The target is a sulfurtransferase from Pseudomonadota, or possibly one domain of it: MVPGRGRGVETVSDESSQLYVAGEPISLDAEGFLVDREHWFPEVAEALADRDGVQLGEDHWWLIEFVRDHHARYGNPPLMRVVVAEYRKRRPDSRGSRDLYRLFPDGPVREACRYGGLPKPDWCI

The starting binder is a nanobody: EVQLVESGGGVVQPGGSLRLSCVASRIILSLSIMAWYRQTPGNQRDWLATISTGDTTYYADSVKGRFTVSRDNAKNTVYLQMNSLRPEDTALYYCRDYVRNYWGQGTLVTVSS

Backbone model:
Amino acid sequence: MVPGRGRGVETVSDESSQLYVAGEPISLDAEGFLVDREHWFPEVAEALADRDGVQLGEDHWWLIEFVRDHHARYGNPPLMRVVVAEYRKRRPDSRGSRDLYRLFPDGPVREACRYGGLPKPDWCI
Amino acid sequence: EVQLVESGGGVVQPGGSLRLSCVASRIILSLSIMAWYRQTPGNQRDWLATISTGDTTYYADSVKGRFTVSRDNAKNTVYLQMNSLRPEDTALYYCRDYVRNYWGQGTLVTVSS
């Protein structure tokens, strides 16, 4: 066991870690993705974002739910251009991908999938 | 001023049922993720159930099968149907808007013989 590896990874294991959310153990891989997607509920997203110092707002939740619905229907994450098109429907004056990267600097689709308990996107962009 | 107002609490015998309501002013609940929590004196609020914007529901293990969360968009109201109530369900029940982090004032549920 190697305690205190740094912020957001202070866990008992480098191979996987455990987060407790509302009394439920949630296993994460080394990149912070859920190991078992069936253990996800909305409080898990808040706990993951809190580890990153991110407070989830209305547009964060929209994208998290969007990627979860897309994955449920199609088995994969949406392409970024699809996300931008749908985001513009709800925010007609938006700057598209620019606003989405402000919300999720490390990648809107990647981070929405991570907070949403979904697999890491294959293309990781 | 945004307000969430819970109602429907009261005194009920073990095994009974209650339906709680959460009505919002100045926000549209169909566009939010809404949750129910409960609290006993001196303790943290315990999460119970959540309903997403797409009406997917999630439940804590302690209430799964007994409690049902639902939403009526026409009335801008979220409900918690509580069945098979037990004395340990006695608490102050709150609704919460996840998106804007608003909380109601709570409605008291007492389960006793």

The site is largely acidic. One target helix presents Pro42, Glu43 and Glu46, and another presents Glu58, Trp61, Glu65, Arg68 and Asp69. Loop residues Ala22, Trp40 and Phe41 and the strand residue Glu24 lie alongside. The nanobody meets this surface with its three binding loops (CDRs) and part of its framework. Residues are numbered sequentially along each chain, without an antibody numbering scheme, and every change is made in the binder. All structures and binding outcomes here are computer predictions, not measurements.

The first variant combines Ile33Val in CDR1, Tyr58Phe in CDR2 and Tyr98Trp in CDR3. Ile33 rests against target Trp61 and Glu65, and Tyr58 against Trp40, Phe41 and Pro42. Tyr98 lies among target Pro42, Glu43, Glu46 and Trp61, hydrogen bonding to Glu43. With these changes, the modelled complex seems far more loosely bound than the starting one. No reliable pose emerges, and the blame cannot be divided among the changes.

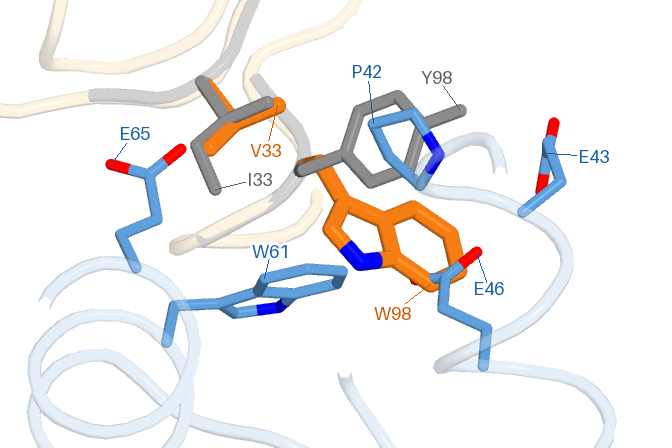
Tyr98Trp and Ile33Val are laid onto the earlier pose near target Pro42, Glu43, Glu46, Trp61 and Glu65, with old side chains gray, new ones orange and target residues blue. Throughout, dashed lines are the polar contacts of just the one model drawn; the description keeps to bonds found in a majority of the models.

Ile33Asn, also made on the starting design, puts an amide in place of the hydrocarbon touching target Trp61 and Glu65. The variant shows a large loss in predicted affinity. It cannot be placed with confidence, probably because a polar side chain makes a poor partner for the tryptophan ring.

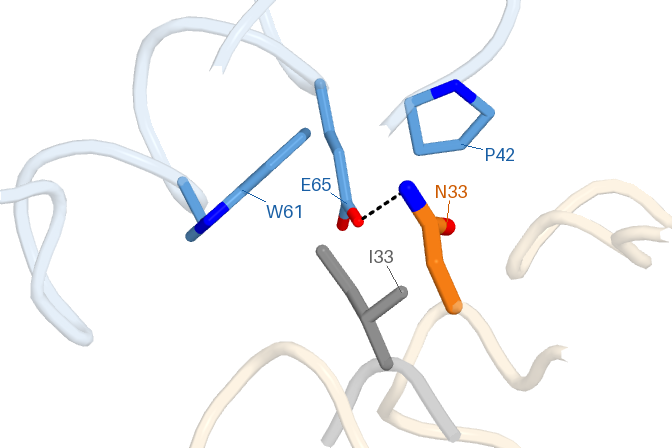
Ile33Asn is shown with target Pro42, Trp61 and Glu65.

Thr53Glu replaces a CDR2 residue that hydrogen bonds to target Glu65, while Tyr98Trp enlarges the ring beside Pro42 and Trp61. Predicted recognition of the target is much poorer, with no dependable pose. The new glutamate may repel Glu65, or the tryptophan may be too bulky, but neither is tested alone.

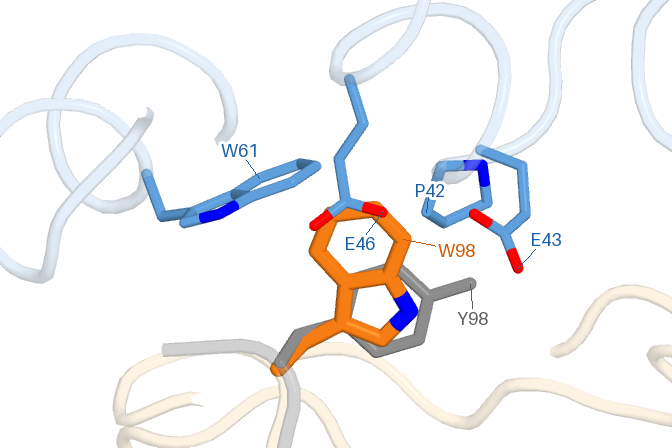
Tyr98Trp is laid onto the earlier pose among target Pro42, Glu43, Glu46 and Trp61.

Thr53Asn offers target Glu65 an amide in place of the threonine hydroxyl. The prediction for binding is essentially no change. Asn53 only grazes Glu65, while framework Tyr37 gains packing against target Glu43. The original hydrogen bond appears dispensable in this setting, and the starting design is kept.

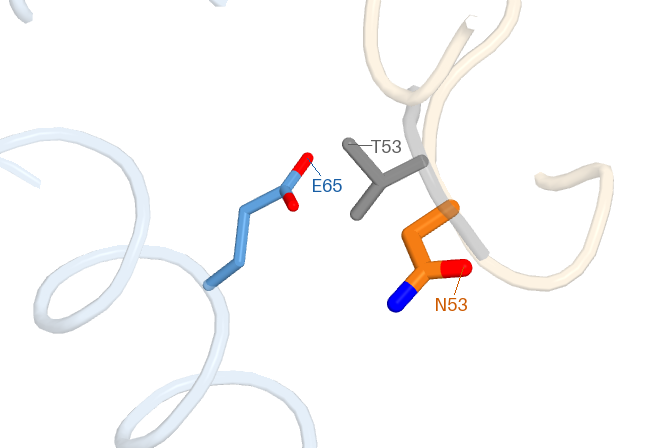
Thr53Asn is shown beside target Glu65.

Ile33Val, Ser52Tyr and Arg96Pro alter all three loops. Ile33 contacts target Trp61 and Glu65, Ser52 just reaches Glu65, and Arg96 forms salt bridges with Glu43 and Glu46. The computed effect on binding is strongly unfavorable, and no convincing pose is found. Losing the positive charge is one plausible cause, though proline also restricts the backbone and tyrosine needs much more room than serine.

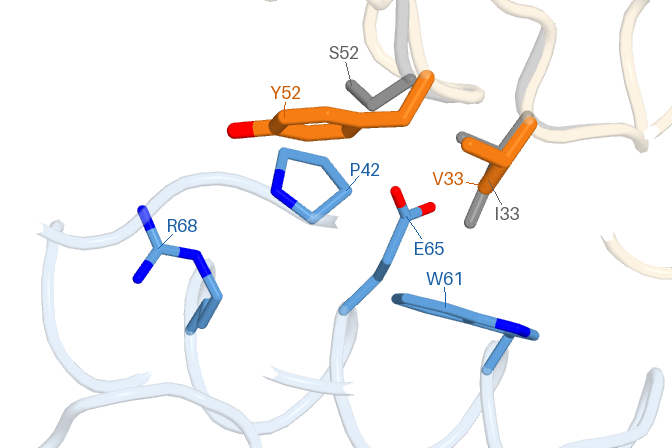
Ser52Tyr and Ile33Val are laid onto the earlier pose near target Pro42, Trp61, Glu65 and Arg68.

Arg96Asn changes only the CDR3 residue paired with target Glu43 and Glu46. The modelled complex seems far more loosely bound, and its arrangement is uncertain. A short, neutral asparagine cannot form salt bridges, which suggests that these glutamates need a positive partner.

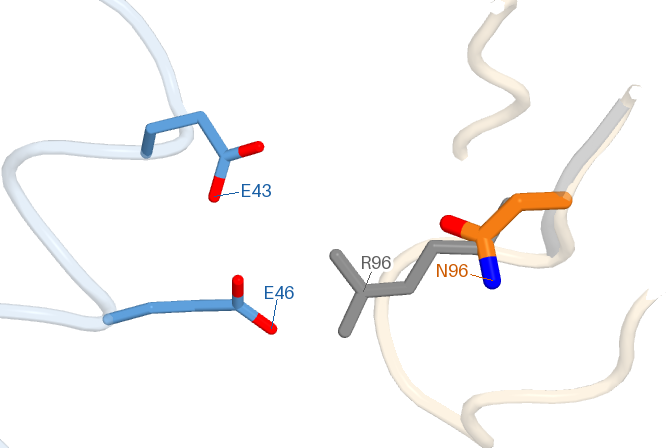
Arg96Asn is laid onto the earlier pose beside target Glu43 and Glu46.

Ile33Leu moves the branch in the side chain facing target Trp61 and Glu65, and Tyr98Met replaces the ring that hydrogen bonds to Glu43. This variant shows a gain in predicted affinity. Leu33 now reaches target Pro42 as well, and Met98 keeps the tyrosine's packing partners. Glu43 loses its bond to position 98 but accepts new ones from binder Trp47 and Thr50. Flexible methionine may let the surfaces settle together more closely. Both changes are carried forward in what becomes the best design so far.

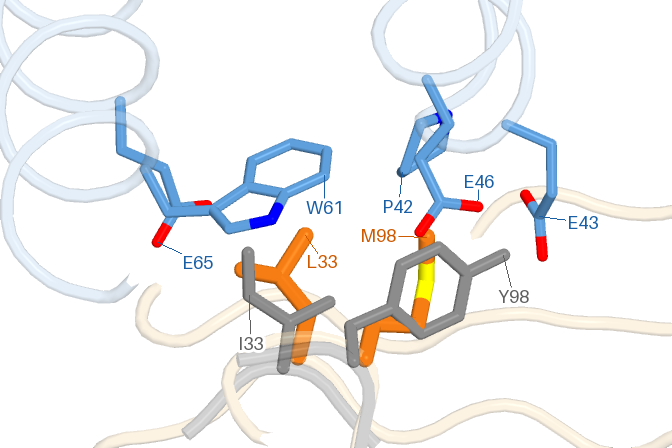
Tyr98Met and Ile33Leu are shown with target Pro42, Glu43, Glu46, Trp61 and Glu65.

Tyr58Phe removes a single hydroxyl. In the updated design, Tyr58 both lies against target Trp40, Phe41 and Pro42 and hydrogen bonds to Arg68. Predicted recognition is much poorer. Phe58 preserves the ring's contacts but cannot bond to Arg68, so the hydroxyl probably supplies much of this residue's value.

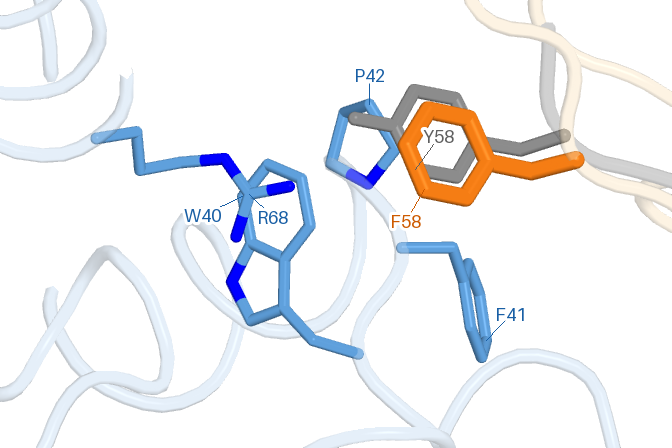
Tyr58Phe is shown with target Trp40, Phe41, Pro42 and Arg68.

Ser52Thr, Gly54Met and Thr57Glu all fall in CDR2. Ser52 brushes target Glu65, while Gly54 and Thr57 have no consistent partner. The prediction is a gain in binding. Thr52 lightly touches target Pro42 and Glu65, Met54 lightly touches Glu65 and Asp69, and Glu57 makes no lasting contact. The backbone of binder Thr53 gains a hydrogen bond to Glu65, while Tyr37 loses its bond to Glu43. The loop may sit better against the helix, although no single change can be credited. All three are kept.

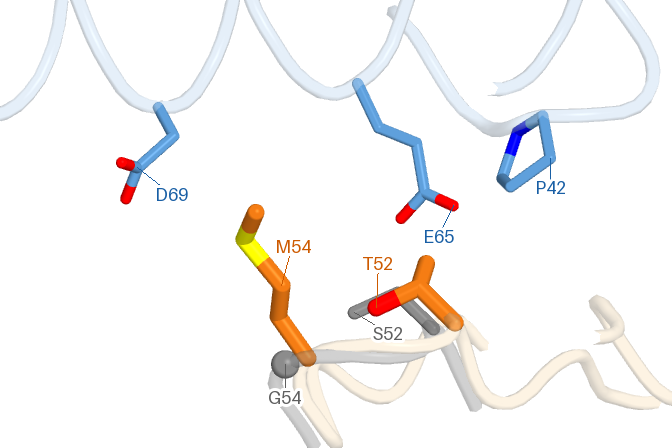
Ser52Thr and Gly54Met are shown near target Pro42, Glu65 and Asp69.

Leu33Ala, Thr52Val and Val99Ile come next. Leu33 covers target Pro42 and Trp61, Thr52 skims Pro42 and Glu65, and Val99 in CDR3 lies against Glu58 and Trp61. The computed effect is unfavorable relative to the best design so far. The binder shifts, and Ala33 no longer reaches Pro42. Val52 packs against target Pro42, Trp61 and Glu65, while Ile99 adds contact with Gly57 and a backbone hydrogen bond to Gln55. These additions may fail to make up for the smaller side chain at 33.

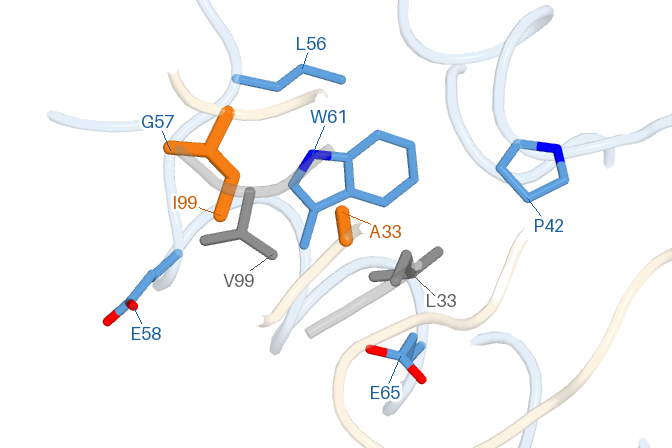
Val99Ile and Leu33Ala are shown with target Pro42, Leu56, Gly57, Glu58, Trp61 and Glu65.

Tyr58Arg puts a positive side chain in place of the ring that contacts target Trp40, Phe41 and Pro42 and bonds to Arg68. The modelled complex seems far more loosely bound, with no trustworthy pose. Although the site is acidic overall, an arginine here would likely face repulsion from Arg68 as well as giving up the aromatic packing.

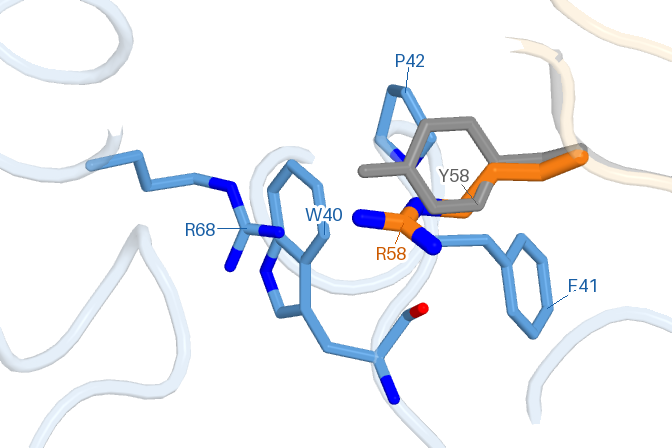
Tyr58Arg is laid onto the earlier pose near target Trp40, Phe41, Pro42 and Arg68.

Leu33Met changes the residue against target Pro42 and Trp61, and Tyr58Phe removes the hydroxyl bonded to Arg68. The variant shows a large loss in predicted affinity. Met33 retains the leucine's partners and adds Glu65, but the Arg68 bond is gone, as is the bond from binder Thr50 to target Glu43. Tyr58Phe alone was already very costly, so this says little about methionine at 33.

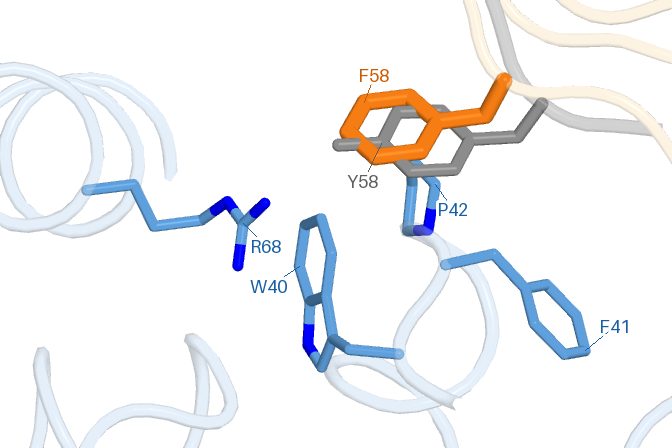
Tyr58Phe is shown beside target Trp40, Phe41, Pro42 and Arg68.

Tyr58Ile tries a branched aliphatic residue against target Trp40, Phe41, Pro42 and Arg68. Predicted recognition is much poorer. Of these partners Ile58 keeps only Trp40, and binder Trp47 loses its contacts with target Ala22 and Glu43. Hydrophobicity alone seems insufficient without the reach and hydroxyl of tyrosine.

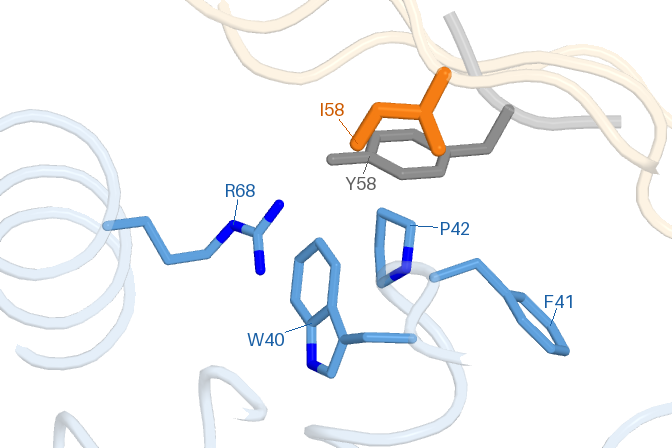
Tyr58Ile is shown with target Trp40, Phe41, Pro42 and Arg68.

Arg100Ser shortens a CDR3 residue that began in a salt bridge with target Glu58 but now only grazes it. The prediction is a gain in binding. Ser100 has no regular target partner. Elsewhere, binder Met54 settles against target Glu65, and Val99 loses contact with Trp61. These small differences do not clearly explain the gain, but the arginine appears unnecessary. Ser100 joins the best design so far.

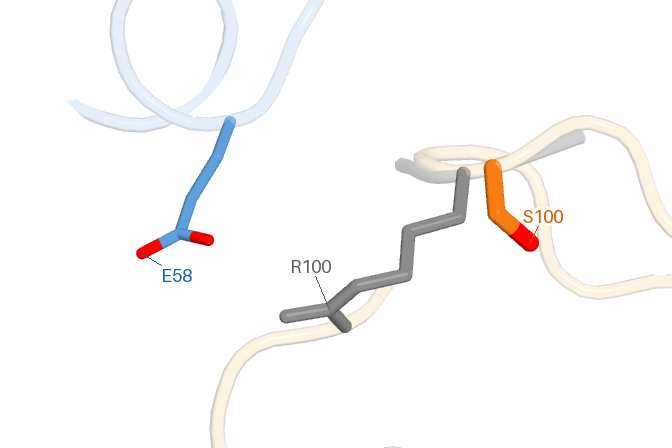
Arg100Ser is shown near target Glu58.

Met98Tyr restores the original residue among target Pro42, Glu43, Glu46 and Trp61. The computed effect on binding is unfavorable. Tyr98 touches the same residues, but Glu43 trades its hydrogen bonds with binder Trp47 and Thr50 for one with Tyr37 and a salt bridge with Arg96. This reversal isolates the preference for methionine, which may leave Glu43 better placed to meet Trp47 and Thr50.

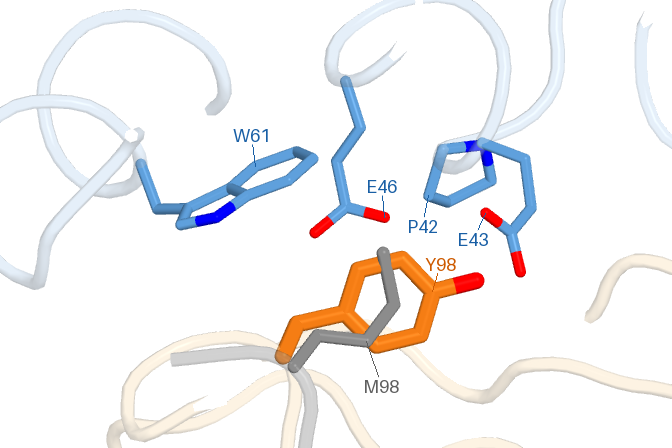
Met98Tyr is shown among target Pro42, Glu43, Glu46 and Trp61.

Thr50Ser, Thr52Val and Thr53Lys replace three CDR2 threonines. Thr50 touches target Pro42 and bonds to Glu43. By this stage Thr52 hydrogen bonds to Glu65, as does Thr53 through both side chain and backbone. The modelled complex seems far more loosely bound. Ser50 keeps its predecessor's contacts, but Val52 packs only on Pro42, and Lys53 scarcely meets Glu65 despite its opposite charge. Dismantling the hydrogen bonds around Glu65 is the likeliest cause, though the changes are not separated.

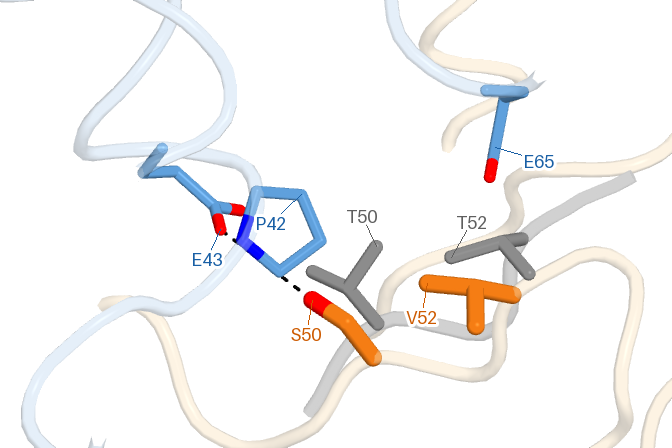
Thr50Ser and Thr52Val are shown with target Pro42, Glu43 and Glu65.

Arg96Lys alters the residue now salt-bridged to target Glu46, and Val99Arg adds a charge where valine rests on Glu58. The variant shows a loss in predicted affinity. Lys96 maintains its bridge, and Arg99 forms one with Glu58 and touches Trp61, but it also approaches the positive target Arg90. In CDR2, Thr52 and the Thr53 backbone lose their bonds to target Glu65. The repulsion and the loosened loop may together outweigh the new salt bridge.

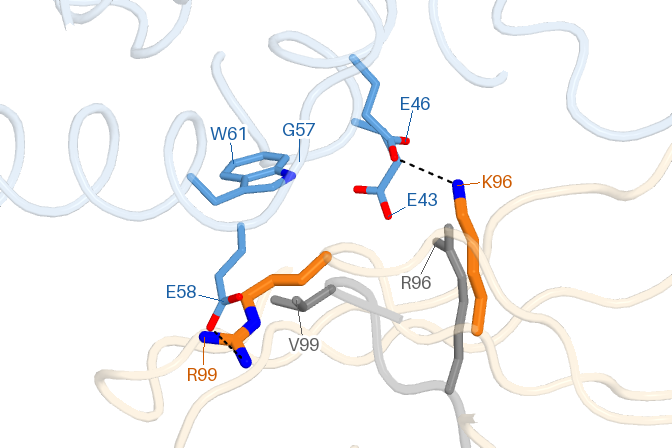
Val99Arg and Arg96Lys are shown with target Glu43, Glu46, Gly57, Glu58 and Trp61.

Thr50Leu places a larger, nonpolar side chain where threonine contacts target Pro42 and bonds to Glu43. Predicted recognition is much poorer. Leu50 touches Trp40 and Pro42 but cannot make the hydrogen bond. The binder moves, separating Leu33 from target Pro42 and costing Trp47 its Ala22 contact and Glu43 bond. The position seems to call for a small hydroxyl-bearing residue.

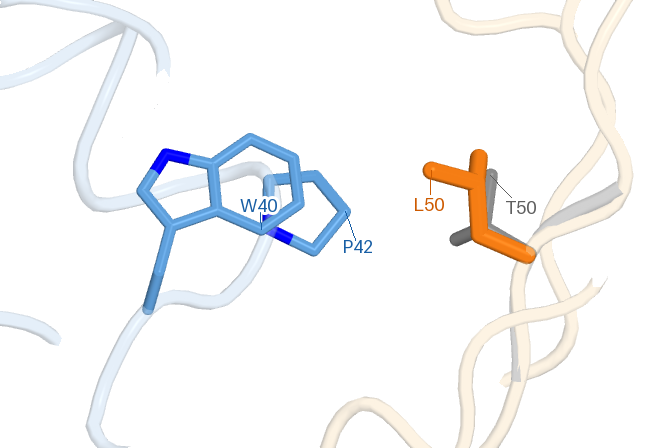
Thr50Leu is shown with target Trp40 and Pro42, the old binder laid onto the new pose.

Leu31Phe in CDR1 is combined with Tyr58Ser and Val99Ser. Leu31 brushes target Glu58 and Val99 rests against it, while Tyr58 spans Trp40, Phe41, Pro42 and Arg68. The prediction is a large loss in binding. The binder again shifts. Ser99 still contacts target Glu58, but Phe31 only grazes Arg90, and Ser58 only grazes Arg68. The other changes may contribute, but the result agrees with earlier ones at 58 and suggests that a hydroxyl needs the ring to position it.

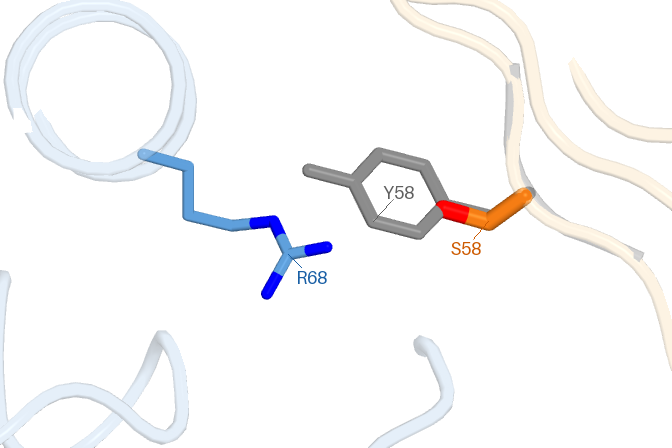
Tyr58Ser is shown near target Arg68, the old binder laid onto the new pose.

The best design overall carries Ile33Leu, Ser52Thr, Gly54Met, Thr57Glu, Tyr98Met and Arg100Ser. It is predicted to bind far better than the starting nanobody, and its interface is modelled with confidence.

Its sequence is: EVQLVESGGGVVQPGGSLRLSCVASRIILSLSLMAWYRQTPGNQRDWLATITTMDTEYYADSVKGRFTVSRDNAKNTVYLQMNSLRPEDTALYYCRDMVSNYWGQGTLVTVSS

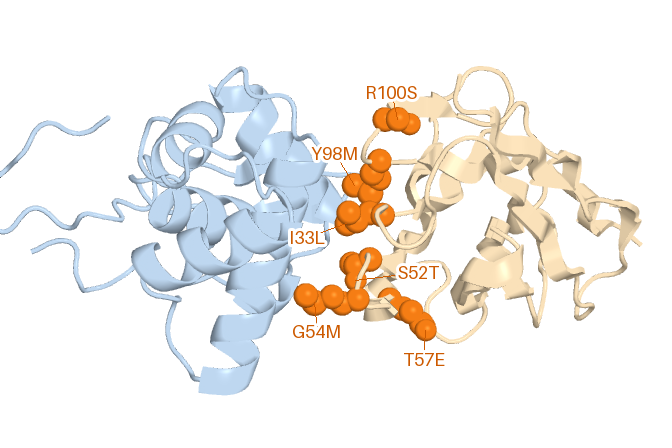
The whole final complex is shown with the target pale blue, the binder pale orange and side chains that differ from the start as orange spheres.

The predictions favor a binder that covers target Pro42 and Trp61 with well-fitted nonpolar side chains and supplies specific partners to the surrounding charges. Leucine at 33 and methionine at 98 provide that cover. Position 58 favors tyrosine, with its ring against target Trp40, Phe41 and Pro42 and its hydroxyl reaching Arg68. Position 96 favors a long positive side chain for target Glu46. Binder Trp47 and a small hydroxyl-bearing residue at 50 hydrogen bond to target Glu43. Threonines at 52 and 53 do the same for Glu65, with Met54 lying against Glu65 and Asp69, although these CDR2 residues are supported mainly as a group.

The predictions argue against replacing Tyr58, neutralizing position 96, or putting a polar residue at 33, a bulky nonpolar one at 50 or an aromatic ring at 98. Nor do they reward positive charge everywhere on this acidic surface. Serine is preferred to arginine at 100, and the variants carrying lysine at 53 or arginine at 99 both fall behind, albeit alongside other changes. A new contact appears worthwhile mainly when it leaves the hydrogen bonds to target Glu43, Glu65 and Arg68 in place.